How can a small helical protein cover a greasy, proline-rich patch while also accommodating the charged side chains and exposed backbone around it? That is the problem posed by this site on the CSON001462 protein from Culicoides.

Target sequence: MKFLITLSIIVAGVLAGPPPPEMVKIITDCLASSALTATPDEVKDILHMKVPIDSQPKKCFIKCFGEKTFVLDNAGKPNSTFLKSAQLPHCFDKTKMTDAVITECGAKTGATPCDVGFEVGKCLWEKAGNPMESSEEE

Starting 65-residue minibinder: PFPASSANNEALQLTIIYYVFMSPGKMSDEDYEELKQRVRDSDLSEEKKEELLDELERAYRRLNQ

This is the structural model for those sequences.
């Protein structure tokens, strides 16, 4: 009974698609939880891995972002159902997001949960990333 | 009071990052025009506005091809 009314509200939000305010909240929440201080330009560079990811706050941010956007599951491993879905973000190349890549990237390890999430995310980005001509074309 | 703060400017820039990085589909004309207007109405420098408008246009073209 109590959850049926709230489910109707949630479904309506999902049908409206992922609104920009929700993505802003994901990023701001992950900056706070990882204790990372970054400007929007720095966030962009971190997510595209254009800068060294050489600190725990940066790694924790990447783990948090991946989990909140469903790229990673709750264990910090590749979310294969989402990664194979039609909802895969255009930053990934669907033709490169194969079962072999998901299995390989899921085997990444690290000293902390943030290191694991970072290594998995880095692997997925390196093997199946599709940077949409953001600034790399010469 | 509505602040001319960096928080509003940051939210706008993060919204544009969403369309460049995480959007699974096309950017609607309504979203595109709204974001352009938010950039124009912001208190960012003219150089930064031009940069963001250029990034937004590139994202719009690529997402709608």
């Amino acid at each position: 009974m109590k959850f049926l009314i709230t489910l109707s509200i949630i479904v309506a939000g999902v049908l409206a698609g992922p609104p920009p305010p929700e993505m802003v909240k994901i990023i701001t929440d992950c900056l706070a939880s990882s204790a990372l201080t970054a400007t929007p330009d720095e966030v962009k560079d971190i997510l595209h891995m254009k800068v060294p990811i050489d600190s725990q706050p940066k790694k924790c941010f990447i783990k948090c972002f991946g989990e909140k956007t469903f790229v990673l599951d709750n264990a910090g491993k590749p979310n294969s159902t989402f990664l194979k879905s039609a909802q895969l973000p255009h930053c990934f190349d669907k033709t490169k997001m194969t079962d072999a890549v998901i299995t390989e990237c899921g085997a990444k390890t690290g000293a902390t949960p943030c290191d694991v999430g970072f290594e998995v995310g880095k692997c997925l980005w390196e093997k199946a990333g599709n940077p949409m001509e953001s600034s790399e074309e010469e | 009071p509505f602040p001319a703060s960096s928080a509003n400017n940051e939210a706008l820039q993060l919204t544009i990052i969403y369309y460049v990085f995480m959007s699974p589909g096309k950017m609607s004309d309504e979203d595109y025009e709204e974001l352009k207007q938010r950039v124009r109405d912001s208190d960012l420098s003219e150089e930064k506005k031009e940069e963001l408008l250029d990034e937004l246009e590139r994202a719009y073209r690529r997402l709608n091809q």

Every structure and outcome here is computed, and none has been measured. Each variant is made from the running best and compared with it. Mutations are always in the binder, and the residues they contact are the target's.

## Variant 1

In helix 1, F21 nestles among target L47, H48, F65, C91 and W125. In helix 3, E55 forms a salt bridge with target K44. What do F21→Y and E55→K do?

Prediction: The variant underperforms in silico, and its position on the target is uncertain. A buried hydroxyl or repulsion between lysines could be responsible.

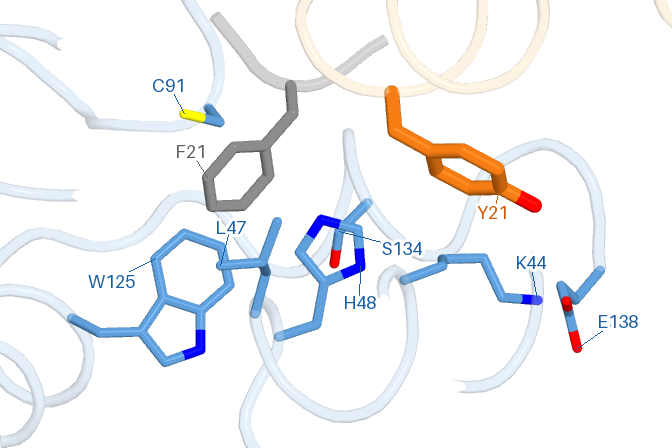
F21→Y, old side chain gray and new orange, with target residues including L47, H48 and W125 in blue. In every panel, a dashed line is a polar contact in that particular model; the description keeps to bonds found in a majority of the models.

## Variant 2

On helix 1, A11 grazes target V24 and Q13 rests on target P40. How do A11→V and Q13→R fare?

Prediction: They are predicted to weaken binding. No reliable complex emerges, though either larger side chain might crowd the helix against the target.

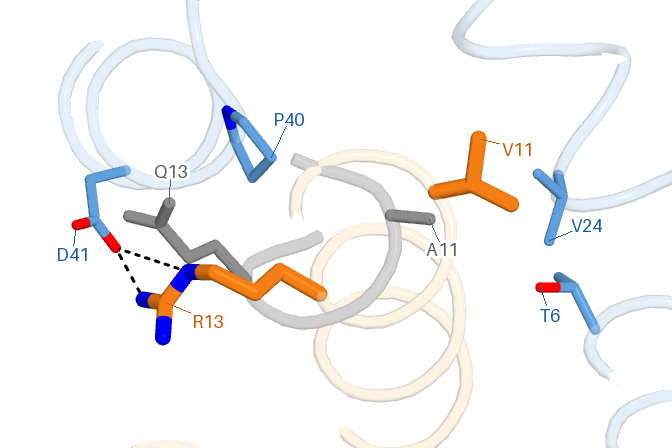
A11→V and Q13→R with target V24, P40 and D41.

## Variant 3

E10, in helix 1, touches target P40. What follows from the aromatic replacement E10→F?

Prediction: Modelled binding is essentially unchanged, and the mutation is not kept. The ring reaches target L31 and T39 as well as P40, while backbone bonding to target H90 passes from binder S23 to V20. Touching more residues need not improve a design.

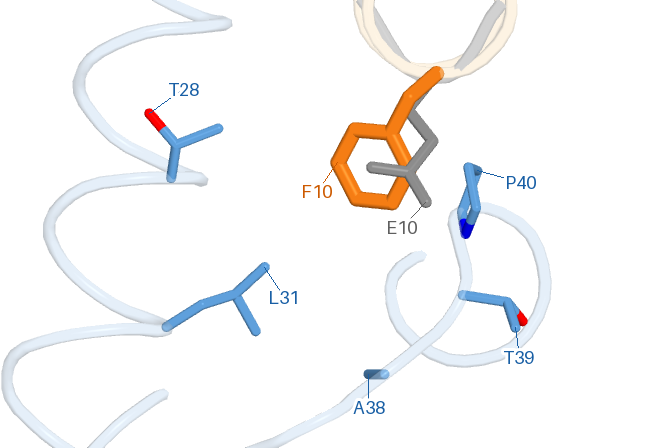
E10→F with target L31, T39 and P40.

## Variant 4

Polar Q13 also lies against target P40. Does Q13→M make a difference?

Prediction: The predicted effect is neutral, so the starting design stays. The binder shifts, but methionine still meets P40, suggesting that this contact does not need the amide.

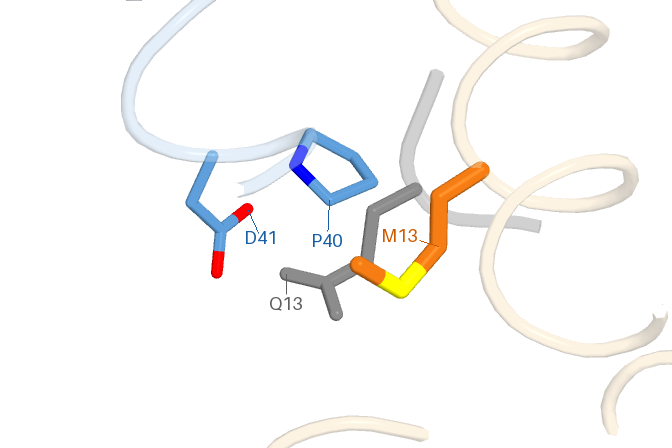
Q13→M with target P40 and D41.

## Variant 5

I17, in helix 1, leans on target K44. In the following loop, S23 shares a backbone hydrogen bond with target H90. What about I17→L with S23→A?

Prediction: The pair is predicted to strengthen binding greatly, giving a new running best. Both contacts persist, and binder F21 loses touch with target F65, so the contacts do not explain the gain. Leucine and alanine both favor helical backbones and may steady this segment, but neither can be credited alone.

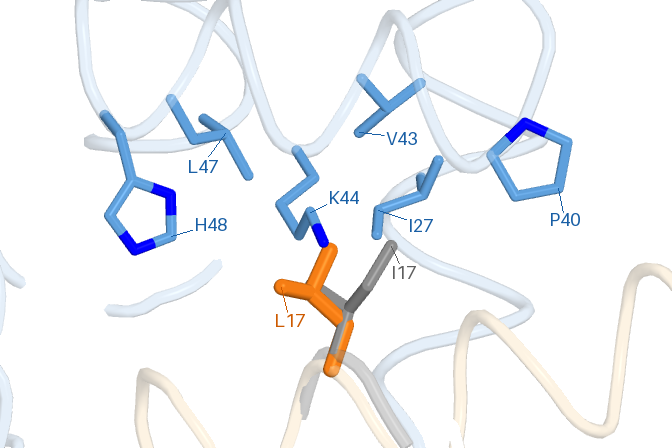
I17→L with target V43, K44 and L47.

## Variant 6

A23 now makes the backbone bond to target H90, and E55 pairs with target K44. How does the design respond to A23→G and E55→L?

Prediction: The predicted effect is strongly negative, with no dependable placement. Glycine may loosen the loop, and leucine cannot form the salt bridge.

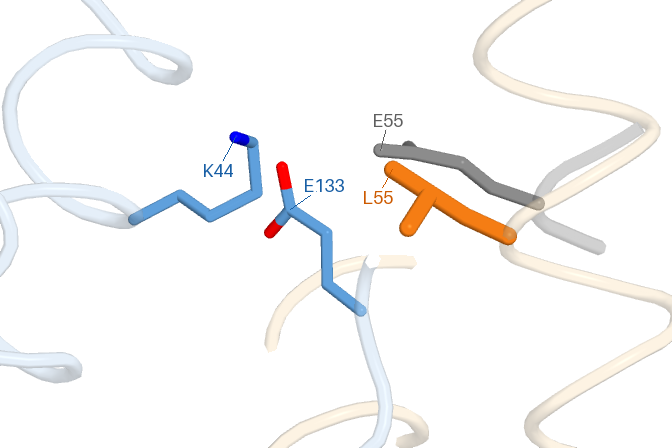
E55→L with target K44 and E133.

## Variant 7

F21 sits among target L47, H48, C91 and W125, while L63 in helix 3 touches target H90. What happens with F21→R and L63→K?

Prediction: This variant underperforms badly in silico and cannot be placed with confidence. Burying charges where nonpolar groups sat is probably costly.

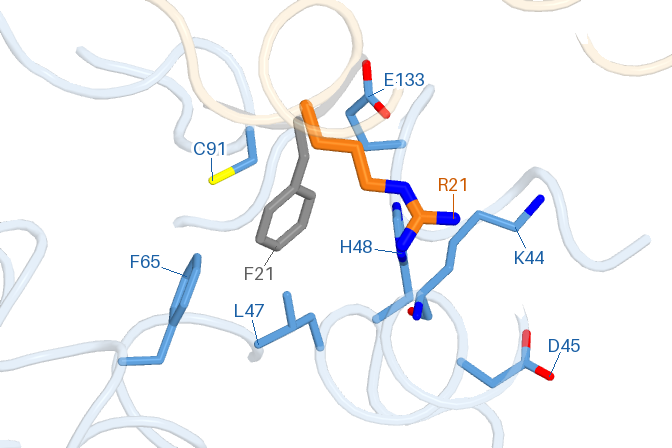
F21→R, overlaid on the earlier pose, with target L47, H48 and C91.

## Variant 8

Q13 meets target P40, and its helix neighbor L14 spans target V24, I27 and P40. What comes of shortening both, with Q13→N and L14→V?

Prediction: The changes are predicted to weaken binding sharply, leaving the complex uncertain. The shorter side chains may fail to reach the target, and both are poorer helix formers.

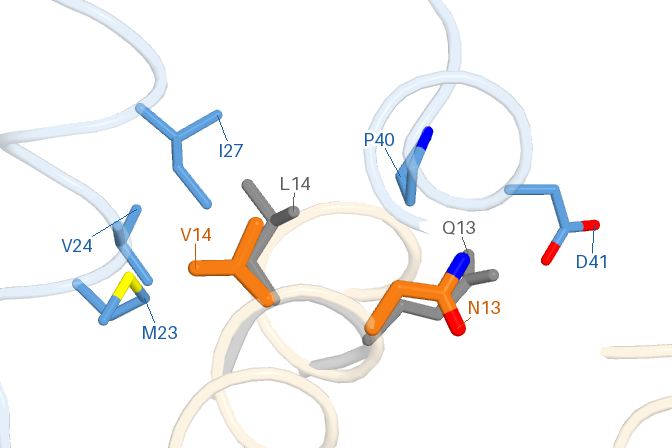
Q13→N and L14→V, overlaid on the earlier pose, with target V24, I27 and P40.

## Variant 9

L17 lies against target K44. How does a small polar residue, L17→N, fare beside that lysine?

Prediction: The predicted effect is large and negative, and no convincing arrangement appears. Lysine's charge tips a hydrocarbon stalk, which leucine probably covers better than asparagine.

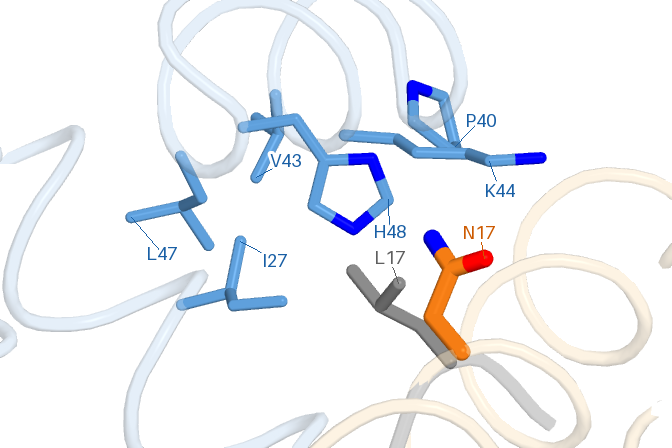
L17→N with target V43, K44 and L47.

## Variant 10

M22, ending helix 1, fits among target M23, F65, T69 and P89. On helix 3, K48 pairs with target D41, while R62 touches target H90 and pairs with E133. What do M22→E, K48→E and R62→T bring?

Prediction: Together they are predicted to weaken binding greatly, with no trustworthy structure. Possible causes include a charge in a mostly nonpolar pocket, repulsion from D41 and the loss of salt bridges.

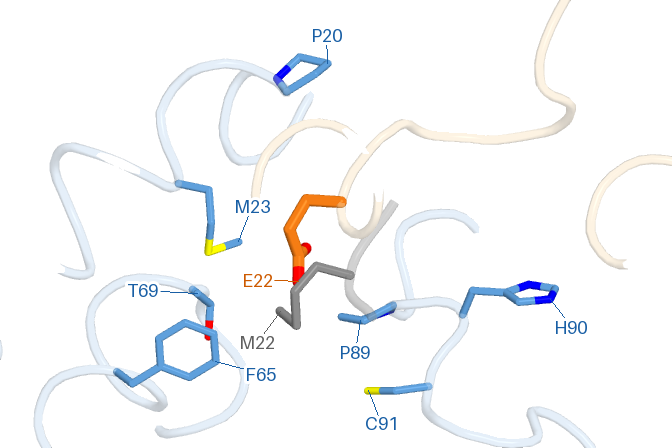
M22→E, overlaid on the earlier pose, with target M23, F65, T69 and P89.

## Variant 11

L17 still rests on target K44. Glutamine reaches farther than asparagine, so what does L17→Q do?

Prediction: It underperforms by a wide margin in silico, although it still touches K44. Since both amides fare poorly alone, nonpolar character seems to matter more here than reach.

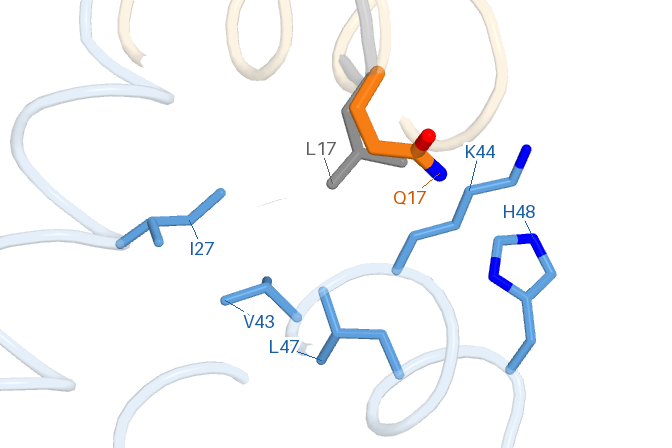
L17→Q with target V43, K44 and L47.

## Variant 12

E10 touches target P40, M22 occupies the pocket by target F65 and P89, and K48 pairs with target D41. What is the result of E10→K, M22→I and K48→M?

Prediction: The predicted effect is strongly negative, and the binding geometry is unresolved. Branched isoleucine may fit the pocket less well than flexible methionine, though either charge change could also contribute.

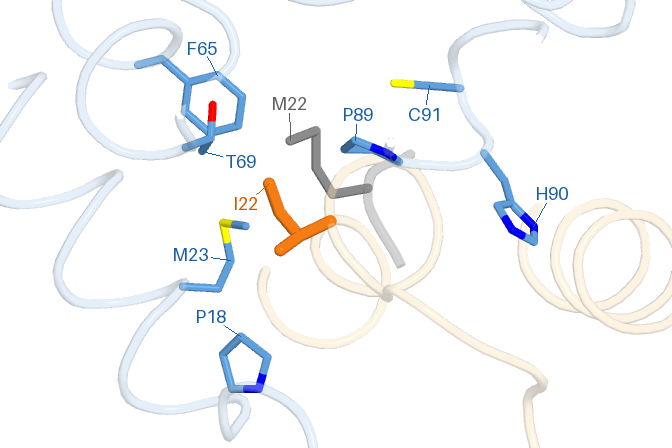
M22→I with target M23, F65, T69 and P89.

## Variant 13

L14 covers target V24, I27 and P40. How does this patch take the larger side chain of L14→Y?

Prediction: Tyrosine outperforms leucine in silico, and this variant becomes the running best. The ring keeps those contacts and adds target V43, probably filling the nonpolar patch more completely.

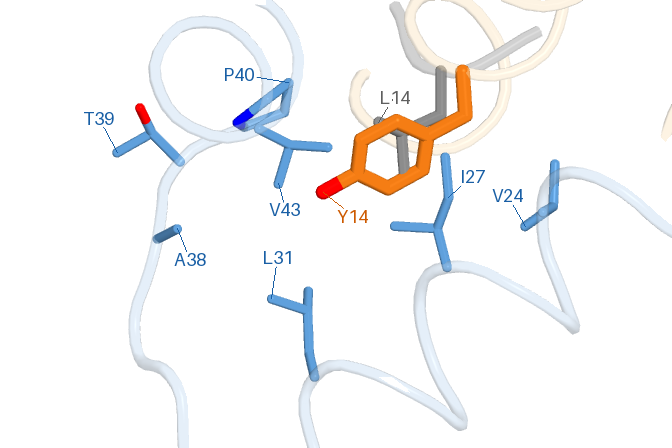
L14→Y with target V24, I27, P40 and V43.

## Variant 14

Along helix 1, A4 has no lasting partner, Q13 meets target P40, and Y18 lies over target P19, P20 and M23. What about A4→Y, Q13→D and Y18→I?

Prediction: The set is predicted to weaken binding severely, and no clear docking results. Aromatic rings stack well on prolines, so losing Y18 may hurt, as may placing aspartate near target D41.

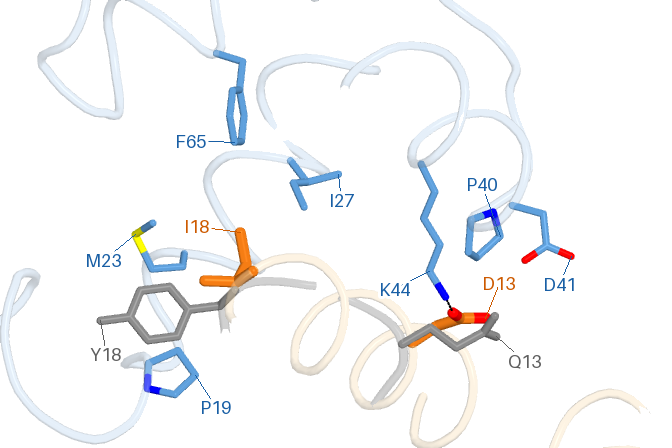
Y18→I and Q13→D with target P19, M23, P40 and D41.

## Variant 15

Y14 covers target V24, I27, P40 and V43, while F21 meets target L47, H48, C91 and W125. What if the rings trade a hydroxyl, through Y14→F and F21→Y?

Prediction: The swap underperforms heavily in silico. F14 keeps the same partners, but Y21 loses L47 and W125. Binder L17 also parts from target M23, and binder E51 from target K44. This points to a poorly tolerated hydroxyl at position 21, although neither mutation is tested alone.

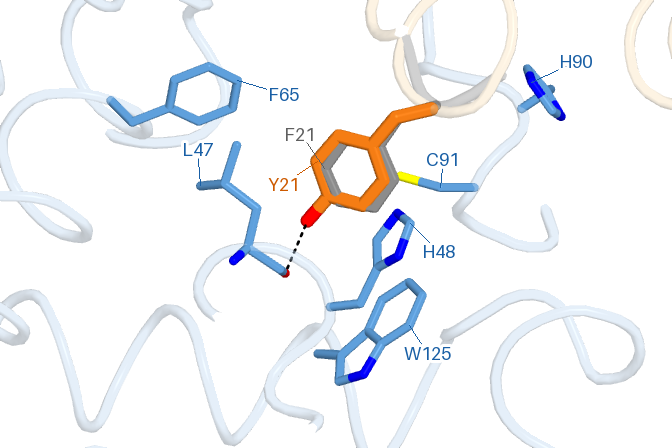
F21→Y with target L47, H48, C91 and W125.

## Variant 16

Y18 lies over target P19, P20 and M23, loop residue P24 touches target Q87, and K48 pairs with target D41. Where do Y18→W, P24→S and K48→L lead?

Prediction: The predicted effect is strongly negative. Tryptophan hydrogen-bonds to the backbone of target P18, serine still meets Q87, and binder Y19 and V20 gain backbone bonds to target H90. Leucine loses D41, however, and that loss or a looser loop may outweigh the additions.

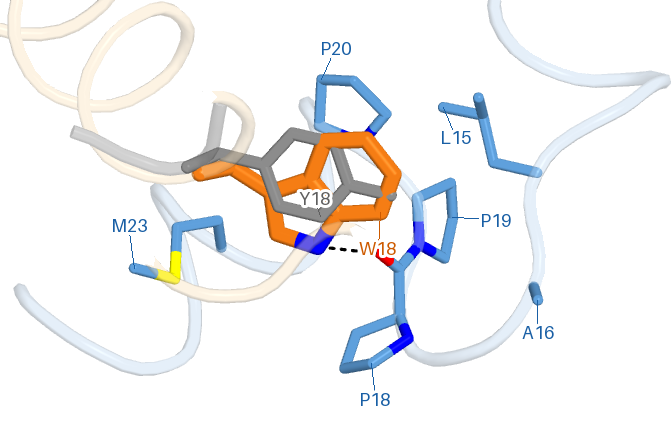
Y18→W with target P18, P19, P20 and M23.

## Variant 17

F2, in the opening loop, makes no stable contact. Y18 covers target P19, P20 and M23, and L63 rests on target H90. How do F2→G, Y18→F and L63→N compare?

Prediction: They are predicted to weaken binding. F18 loses P19 and N63 only brushes H90. The backbone bond to H90 moves from binder A23 to M22, and binder L17 leaves target M23. Thinner nonpolar packing is a plausible cause.

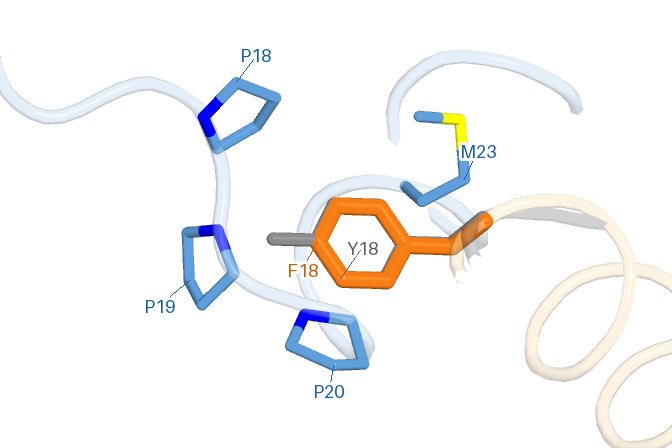
Y18→F with target P18, P19, P20 and M23.

## Variant 18

P1 and P3, at the binder's N-terminus, have no steady partners, while R62 lies against target H90 and M132. What do P1→S, P3→S and R62→K do?

Prediction: The predicted effect is positive, and all three are kept. The serines make no lasting contact, and K62 only skims target H90, N130 and P131. Binder Y19 and V20 gain backbone bonds to H90, but these also appear in variant 16, so the contacts offer no clear explanation.

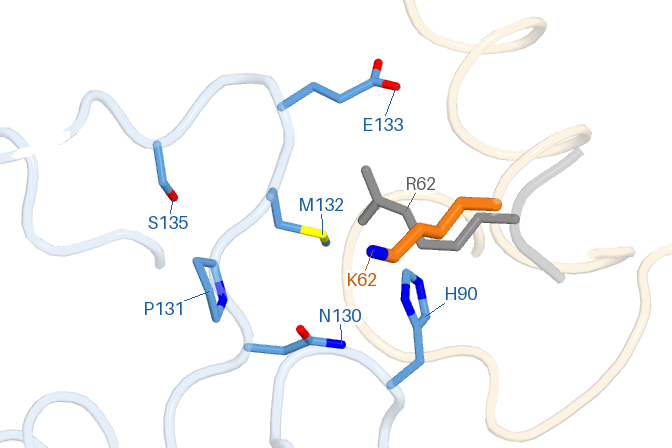
R62→K with target H90, N130, P131 and M132.

## What the predictions favor

Variant 18 is the overall best and far outperforms the start in silico, with a confidently modelled interface. It carries P1→S, P3→S, L14→Y, I17→L, S23→A and R62→K.

Final sequence: SFSASSANNEALQYTILYYVFMAPGKMSDEDYEELKQRVRDSDLSEEKKEELLDELERAYRKLNQ

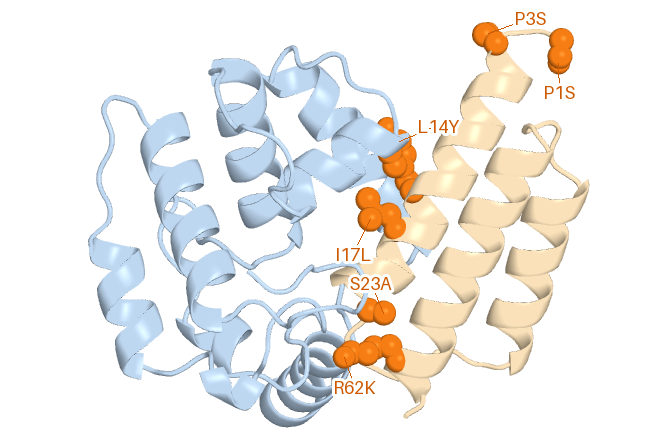
The final complex, with the target pale blue, the binder pale orange and side chains that differ from the start as orange spheres.

The predictions favor an aromatic and nonpolar face on binder helix 1. Single mutations give the clearest evidence: tyrosine at position 14 for target V24, I27, P40 and V43, and leucine rather than an amide at 17, against target K44. Positions 10 and 13 accept the nonpolar replacements tried, without predicted gain.

Combined mutations suggest, less firmly, keeping binder Y18 on the target's prolines, F21 against target L47 and W125, and M22 in the pocket by target F65. Around that core, the favored binder offers target H90 backbone hydrogen bonds and the side chain of L63, with K48 and E55 complementing target D41 and K44. The predictions argue against polar or charged groups at binder positions 17, 21 and 22, a smaller side chain at 14, a more flexible loop at 23 and 24, and giving up those two salt bridges.